Q: What chemical problem does this site pose for a binder?

A: The target is an ABM domain-containing protein from Alphaproteobacteria, possibly one domain of a longer chain. The site is mostly helical, with greasy side chains lying among amides and charged groups. A binder has to cover the greasy ones without stranding polar groups, which give up their water when buried.

Q: The binder is a nanobody, and both chains are numbered sequentially, with no antibody numbering scheme.

Target sequence: MYARIAEFQSTSKVNCDMIIAFFQNVMIPRNIKNGQLSCEVYRVSETTGFVISSFKNKADATKVMKIMADELNEVKGNTKIKLIEGERIFRIDQ

Starting nanobody: QVQLVESGGGLVQAGGSLRLSCTASGRTDGGLLTAWFRQAPGKERDRVSAIDVGGDFTWYHDSVKGRFTISRDNAKNTVYLQMNSLKPEDTAVYYCAALVKDEKRHPRLRFYWGQGTQVTVSS

Co-folded model of the target and the binder:
């Protein structure tokens, strides 16, 4: 299991809402069809949030990144994006 | 360029219904999604609902879930917002916005806005 966290910060509330709409309605559904296992979007403030993406392995995460790389570059004009990713080394459920 | 025109706003009593329309014209062949926003007096513009170009994925703000329905008619280049069980707090100017991909521009992803339509819900 492999995860990517994308932190985002937009220049305004309206831009943040637009980017979230793009994630929810366009980017995430396509990524799920192309091998992403799950996606969760979290709102932190009017201008900030983060996305947690899960994949079976690093290869699938890399494949999905290639599919969305150009779009991610397009959104950086209005939104700062910081990515971290890694292997799952522990899980416990209630 | 894409032009968006909203219609269907007006005055309605609480509990009533309205249907908003957003009609797109111009270079619409790269459309990706349409979203409804609203702006109440003294407040920032908030996202209300969104629909992708295929009509497969919809989103609603929690304050309107179960009351509002977004839909599209691609033959007419029109997106609808059916607003039921209206409340005074739904009073706002409603704007549509469209995300369009134009391969010949930078940035290639652009949002276009309509001019807005007033919705007033009286108690």
């Amino acid at each position: 299991m492999y995860a990517r966290i994308a932190e985002f910060q937009s220049t305004s509330k309206v831009n943040c809402d637009m980017i979230i709409a793009f994630f929810q309605n366009v980017m995430i559904p396509r990524n799920i069809k192309n091998g992403q296992l799950s996606c969760e979007v979290y709102r932190v403030s009017e201008t900030t949030g983060f996305v947690i993406s899960s994949f079976k392995n690093k290869a699938d995460a890399t494949k999905v990144m290639k599919i969305m790389a150009d779009e991610l570059n397009e959104v950086k004009g209005n939104t700062k994006i910081k990515l971290i990713e890694g292997e799952r080394i522990f899980r416990i459920d209630q | 360029q894409v032009q968006l025109v909203e219609s269907g706003g007006g005055l309605v009593q609480a509990g009533g219904s309205l249907r908003l329309s957003c009609t797109a014209s111009g270079r619409t062949d790269g459309g990706l999604l349409t979203a409804w926003f609203r702006q109440a007096p003294g407040k920032e513009r908030d996202r209300v609902s969104a629909i992708d170009v295929g009509g497969d994925f919809t989103w609603y703000h929690d304050s309107v879930k179960g009351r509002f329905t977004i839909s599209r008619d691609n033959a007419k280049n029109t997106v609808y917002l059916q607003m039921n069980s209206l409340k005074p707090e739904d009073t706002a100017v409603y704007y549509c916005a469209a995300l369009v991909k134009d391969e010949k521009r930078h940035p290639r992803l652009r949002f276009y806005w309509g001019q807005g339509t007033q919705v007033t819900v009286s108690s």

What are the answers based on?

A: Structures and outcomes alike are computed rather than measured, with the effect of each change inferred from a model of the complex. Every round alters the nanobody and is compared with the baseline, the best design so far.

Q: Round 1 makes L32→F, F57→A and T58→N. Should I expect a boost in binding?

A: No, expect a decline. In the baseline, L32 in CDR1 grazes target F22 and V26. In CDR2, F57 lies against target P29 and hydrogen-bonds through its backbone to target N25, which T58 brushes. Alanine removes the ring that covers the proline, but the variant has no reliable pose and the cause cannot be assigned. The starting design stays.

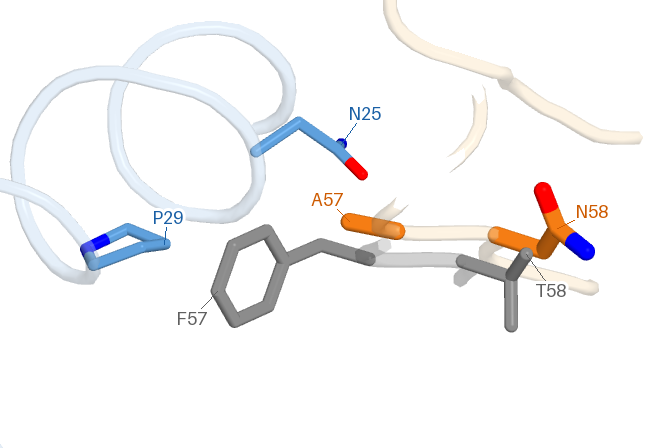
F57→A and T58→N beside target N25 and P29, with old side chains gray, new ones orange and target residues blue. Dashes in these pictures mark polar contacts in a single prediction; the text counts only contacts that most of the models share.

Q: How would I51→L with R108→L, in round 2, alter the predicted interaction?

A: It would weaken it greatly, so neither is kept. I51 in CDR2 hardly reaches target N25, while R108 in CDR3 forms salt bridges with target D70 and E74. Leucine cannot pair with those acids. However, the model finds no convincing placement for the variant, and either change could be responsible.

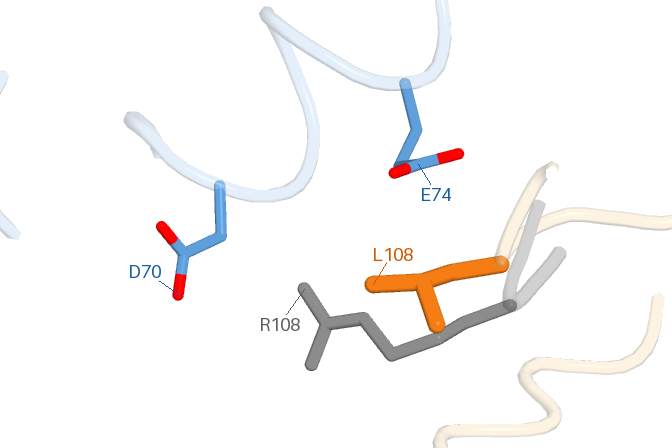
R108→L with target D70 and E74.

Q: Is predicted binding diminished in round 3's D52→N variant?

A: No, it is about the same. D52 in CDR2 rests against target N25. Asparagine keeps that contact and, having an amide that can donate, adds a hydrogen bond to the N25 backbone. The new bond brings no evident gain, and D52 stays.

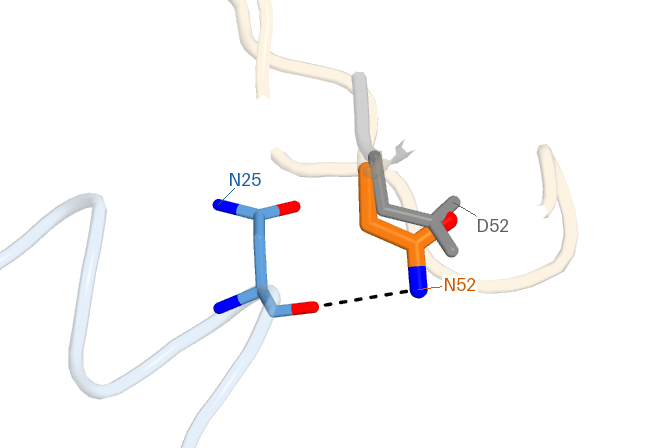
D52→N with target N25.

Q: Briefly, round 4: R108→N and binding?

A: No real effect is predicted. The salt bridges to target D70 and E74 disappear, but asparagine still lies against E74 and keeps the backbone hydrogen bond to it. Framework F37 also picks up target M18. The charge pairs seem dispensable here, perhaps because water competes for them. The baseline keeps R108.

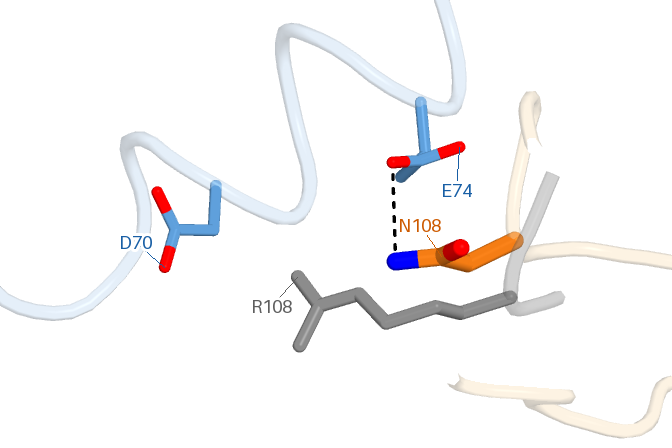
R108→N with target D70 and E74.

Q: Should I expect L109→N to improve binding in round 5?

A: No, a decline is likely, and the variant cannot be placed with confidence. L109 in CDR3 sits against target F22 and E74. Asparagine is similar in size but polar, so the likely cost is the loss of greasy cover for the F22 ring. Leucine stays.

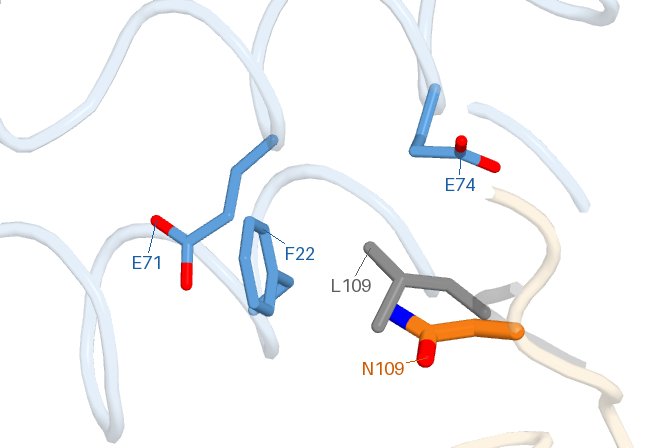
L109→N with target F22, E71 and E74, the variant laid onto the earlier design's pose.

Q: Round 6 pairs L32→F with I51→W. How would that change the modelled interaction?

A: It would weaken it sharply, and the pair is dropped. The original residues only skim the target, L32 at F22 and V26, and I51 at N25. Position 51 usually points into a nanobody's own core, where tryptophan might disturb CDR2. With no dependable pose and both changes made together, that remains a guess.

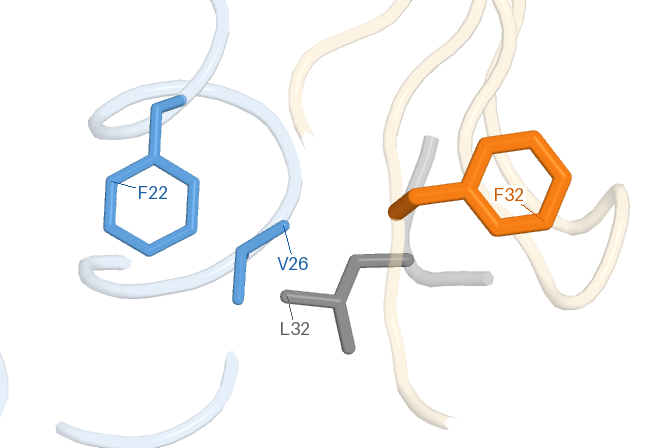
L32→F with target F22 and V26.

Q: Is binding expected to be diminished by L32→W alone, in round 7?

A: Yes, diminished. Leucine's light touch on target F22 and V26 gives way to an uncertain pose. The broad double ring of tryptophan may fit this spot poorly, though there are no new contacts to confirm it. The baseline is unchanged.

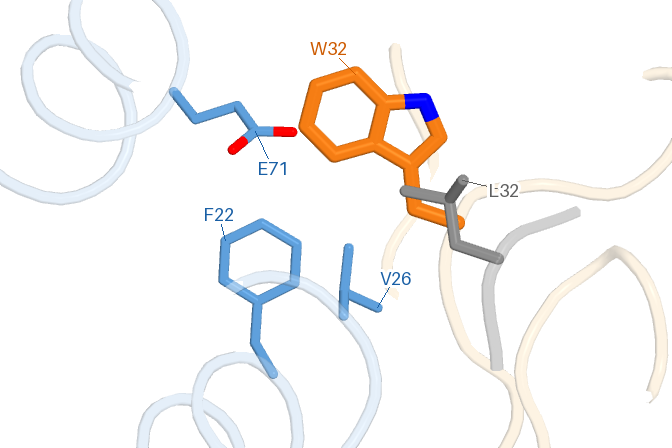
L32→W with target F22, V26 and E71.

Q: Round 8 has L99→W, R108→K and L109→K. Their effect on binding, briefly?

A: They are predicted to impair it badly. In the baseline, CDR3 presses L99 and L109 onto target F22, while R108 pairs with target D70 and E74. Lysine preserves the charge at 108, but F22 would now face extra bulk from 99 and a charge from 109. Either could explain the lack of a settled pose. None of the changes is kept.

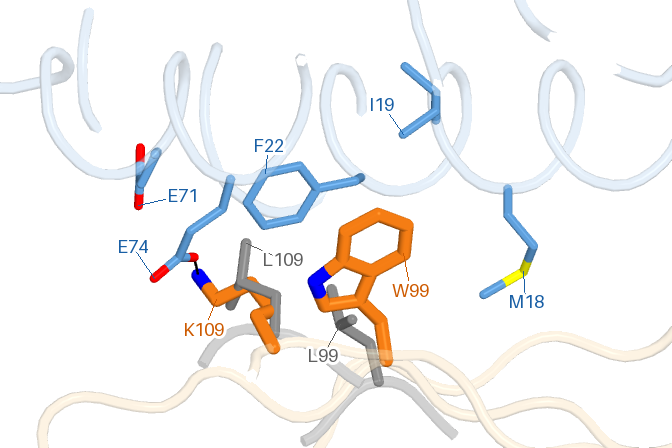
L99→W and L109→K with target M18, I19, F22, E71 and E74.

Q: Should I expect a boost in binding from L32→Y in round 9?

A: Yes, a boost is likely. Where leucine only grazes target F22 and V26, tyrosine packs against them, and the nanobody's F37 gains target M18. A single ring with a polar tip may suit this edge of the greasy patch better than tryptophan does. Phenylalanine appears only alongside other changes, so the hydroxyl's role is unclear. Y32 enters the baseline.

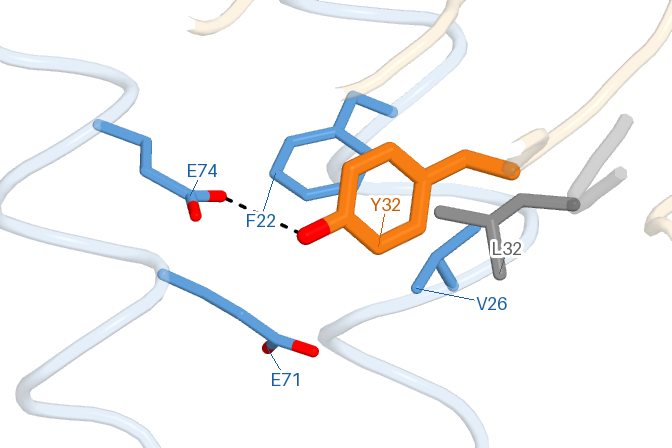
L32→Y with target F22, V26, E71 and E74.

Q: What would round 10's F57→L, A97→G and A98→P do to the predicted interaction?

A: They would weaken it greatly. L57 retains the contact with target P29 and the backbone bond to target N25, but packs less widely than phenylalanine. At the base of CDR3, A97 rests on target M18 and A98 brushes it, and neither replacement holds a steady contact. Flexible glycine beside rigid proline may also distort the loop's footing. The Y32 baseline stands.

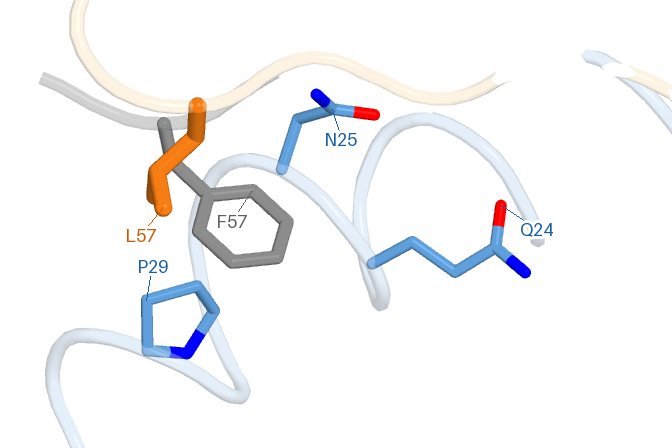
F57→L with target Q24, N25 and P29.

Q: Round 11 makes G31→I, Y32→R and L33→A. Is predicted binding diminished?

A: Yes, severely, and no trustworthy pose emerges. G31 has no lasting contact, but Y32 covers target F22 and V26, and L33 covers target A21 and F22. Putting a charge at 32 and a stub at 33 plausibly strips CDR1 of its hydrophobic grip, while losing glycine may strain the loop. All are discarded.

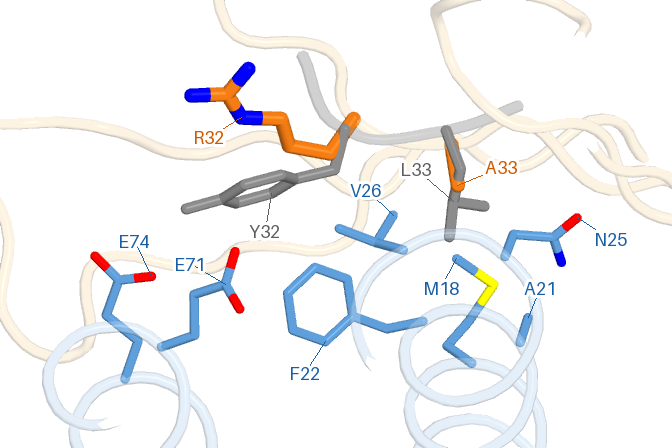
Y32→R and L33→A with target M18, A21, F22, N25, V26, E71 and E74.

Q: Briefly, what about binding with Y32→L, F57→Y and W59→D in round 12?

A: They are predicted to improve it. W59 in CDR2 merely leans on target Q24, whereas aspartate hydrogen-bonds to target Q24 and N25, whose amides are natural donors for a carboxylate. Y57 lies on N25 and P29, and the backbone bond to N25 now comes from T58. The nanobody's R47 loses its bond to Q24, and the restored L32 again only skims target F22 and V26.

The new polar contacts are a plausible source of the gain, although no change is isolated. The baseline becomes the starting sequence with Y57 and D59.

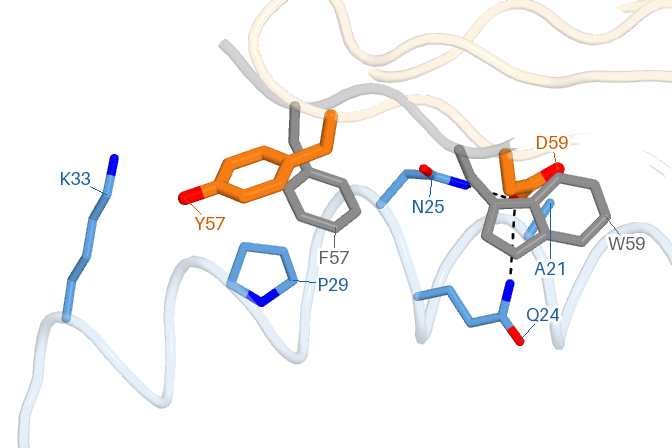
F57→Y and W59→D with target A21, Q24, N25, P29 and K33.

Q: Should I expect D52→E with Y57→T to boost binding in round 13?

A: No, expect a decline. E52 still meets target N25, and T57 still meets target N25 and P29, but the backbone bond from T58 to N25 is lost. The longer acid or the branched threonine may nudge CDR2 out of position. Neither is carried forward.

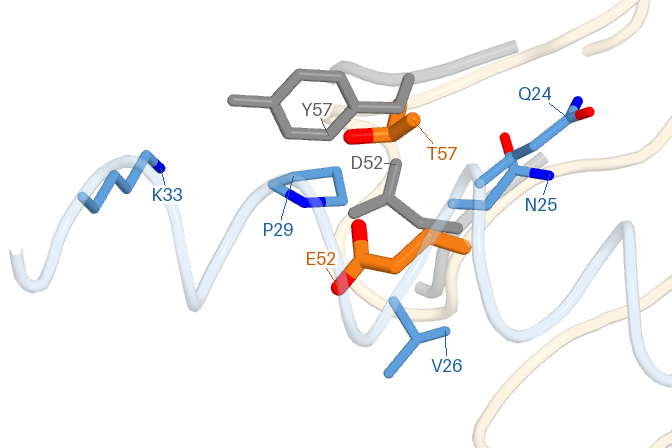
Y57→T and D52→E with target Q24, N25, V26, P29 and K33.

Q: How would D59→N and P107→A, in round 14, change the modelled interaction?

A: They would weaken it. N59 bonds to target N25 but lets go of Q24, which the nanobody's R47 takes up again. The backbone bonds from T58 to N25 and from R108 to target E74 also go. An amide may be a poorer acceptor here than a carboxylate. Position 107 hardly touches E74 either way, but removing proline could loosen CDR3. The baseline holds.

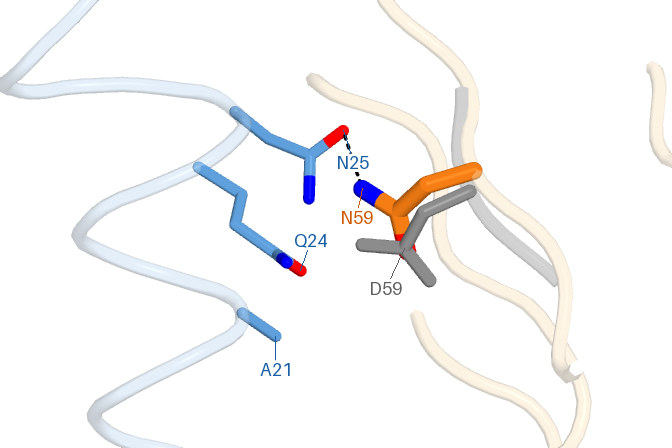
D59→N with target A21, Q24 and N25.

Q: Is predicted binding diminished by Y57→S with L99→I in round 15?

A: No, it is enhanced. Serine gives up tyrosine's contact with target P29 but hydrogen-bonds to target N25. Isoleucine keeps leucine's contact with target F22 and reaches M18 too. Elsewhere, L32 settles onto F22 and framework R45 onto target V14. Better polar pairing and closer greasy packing may each contribute, and both changes join the baseline.

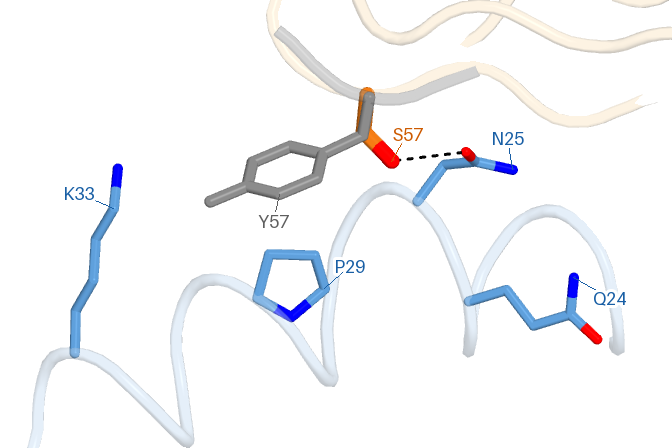
Y57→S with target Q24, N25, P29 and K33.

Q: Round 16, briefly: L32→Y plus D59→W, and binding?

A: They are expected to impair it. Y32 packs on target F22 and V26 and bonds to target E74, which also gains a salt bridge from the nanobody's K101. But W59 trades aspartate's bonds to target Q24 and N25 for simple packing on Q24, and R47 loses its hold on target D17. Since tyrosine helps on its own in round 9, the loss of D59 is the likelier cause, though the background differs. L32 and D59 stay.

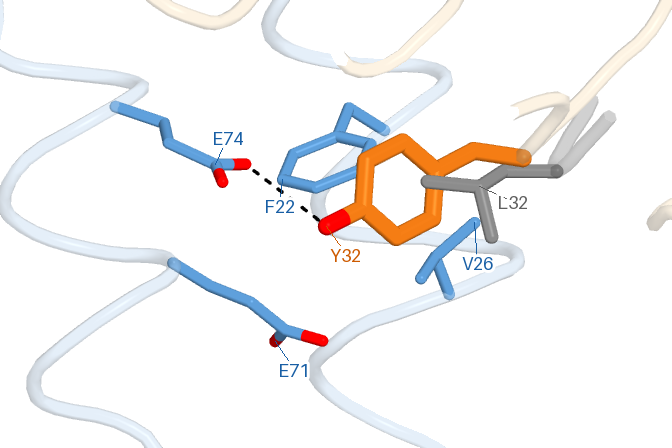
L32→Y with target F22, V26, E71 and E74.

Q: Should I expect F111→R to strengthen binding in round 17?

A: No, expect little change. F111 in CDR3 lies on target M18 and I19. Arginine loses I19 but keeps M18, presumably through its long carbon stem, while touching target N78 and hydrogen-bonding to target N15. The exchange appears roughly even, so F111 stays.

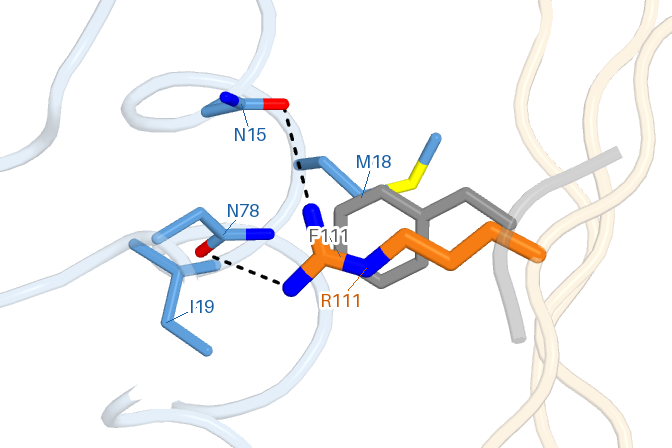
F111→R with target N15, M18, I19 and N78.

Q: How would round 18's D52→G, S57→T and R108→H affect the predicted interaction?

A: They would weaken it. Glycine withdraws most of the packing on target N25, and threonine reaches target P29 but loses serine's bond to N25. Histidine still touches target E74, without the salt bridges or the backbone bond. Round 4 suggests those salt bridges matter little, which points toward the other losses without settling the cause. The changes are dropped.

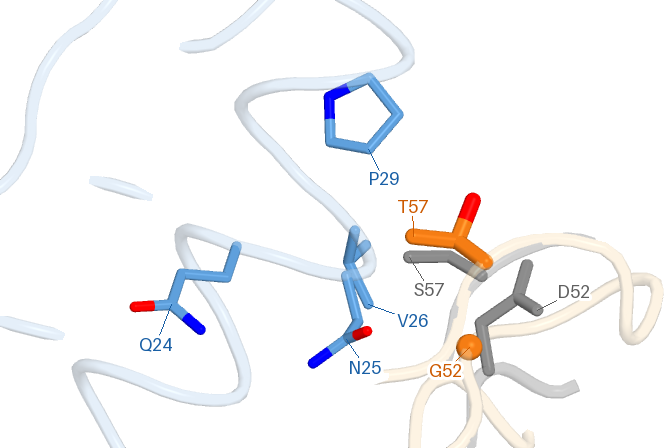
S57→T and D52→G with target Q24, N25, V26 and P29.

Q: Is predicted binding diminished with S57→V and D59→K in round 19?

A: Yes, greatly. Valine touches target N25 and P29 and bonds to N25 through its backbone, but lacks serine's hydroxyl. Lysine reverses the charge at 59 and only rests on target Q24, losing the bonds to Q24 and N25. R47 also comes away from target D17. CDR2 plausibly suffers from losing polar partners for these amides, and the baseline is retained.

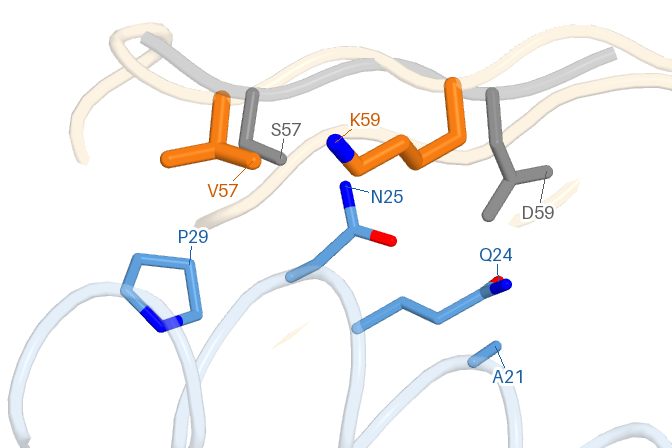
S57→V and D59→K with target A21, Q24, N25 and P29.

Q: Which design comes out best overall?

A: The one from round 15, which differs from the start by F57→S, W59→D and L99→I. It is predicted to bind far better than the starting nanobody, and its interface is modelled with confidence.

Final nanobody: QVQLVESGGGLVQAGGSLRLSCTASGRTDGGLLTAWFRQAPGKERDRVSAIDVGGDSTDYHDSVKGRFTISRDNAKNTVYLQMNSLKPEDTAVYYCAAIVKDEKRHPRLRFYWGQGTQVTVSS

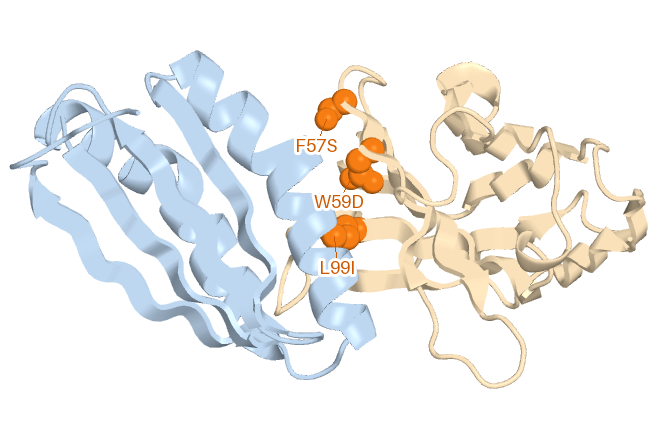
The whole final complex, with the target pale blue, the nanobody pale orange and the side chains that differ from the start as orange spheres.

Q: What does this target want from a binder?

A: The predictions favor hydrophobic cover for target M18, F22 and V26, supplied by the nanobody's L32, L33, F37, A97, I99, L109 and F111. Leucine at 109 has direct support, since asparagine alone does worse. At 32, tyrosine helps in the starting background and tryptophan hurts.

At target Q24 and N25, they favor compact hydrogen-bonding side chains: serine at 57 and aspartate at 59, supported by the T58 backbone and aspartate or asparagine at 52. Every replacement of S57 or D59 fares worse, though always alongside other changes. Framework residues 44 to 47 meet target K13, V14, D17 and A21, including a salt bridge from D46 to K13, but their importance is untested.

Positions 108 and 111 look more forgiving, accepting asparagine and arginine respectively. The predictions argue against polar or charged groups in place of the packing on target F22 and, less directly, against altering position 51 or putting glycine and proline at the base of CDR3.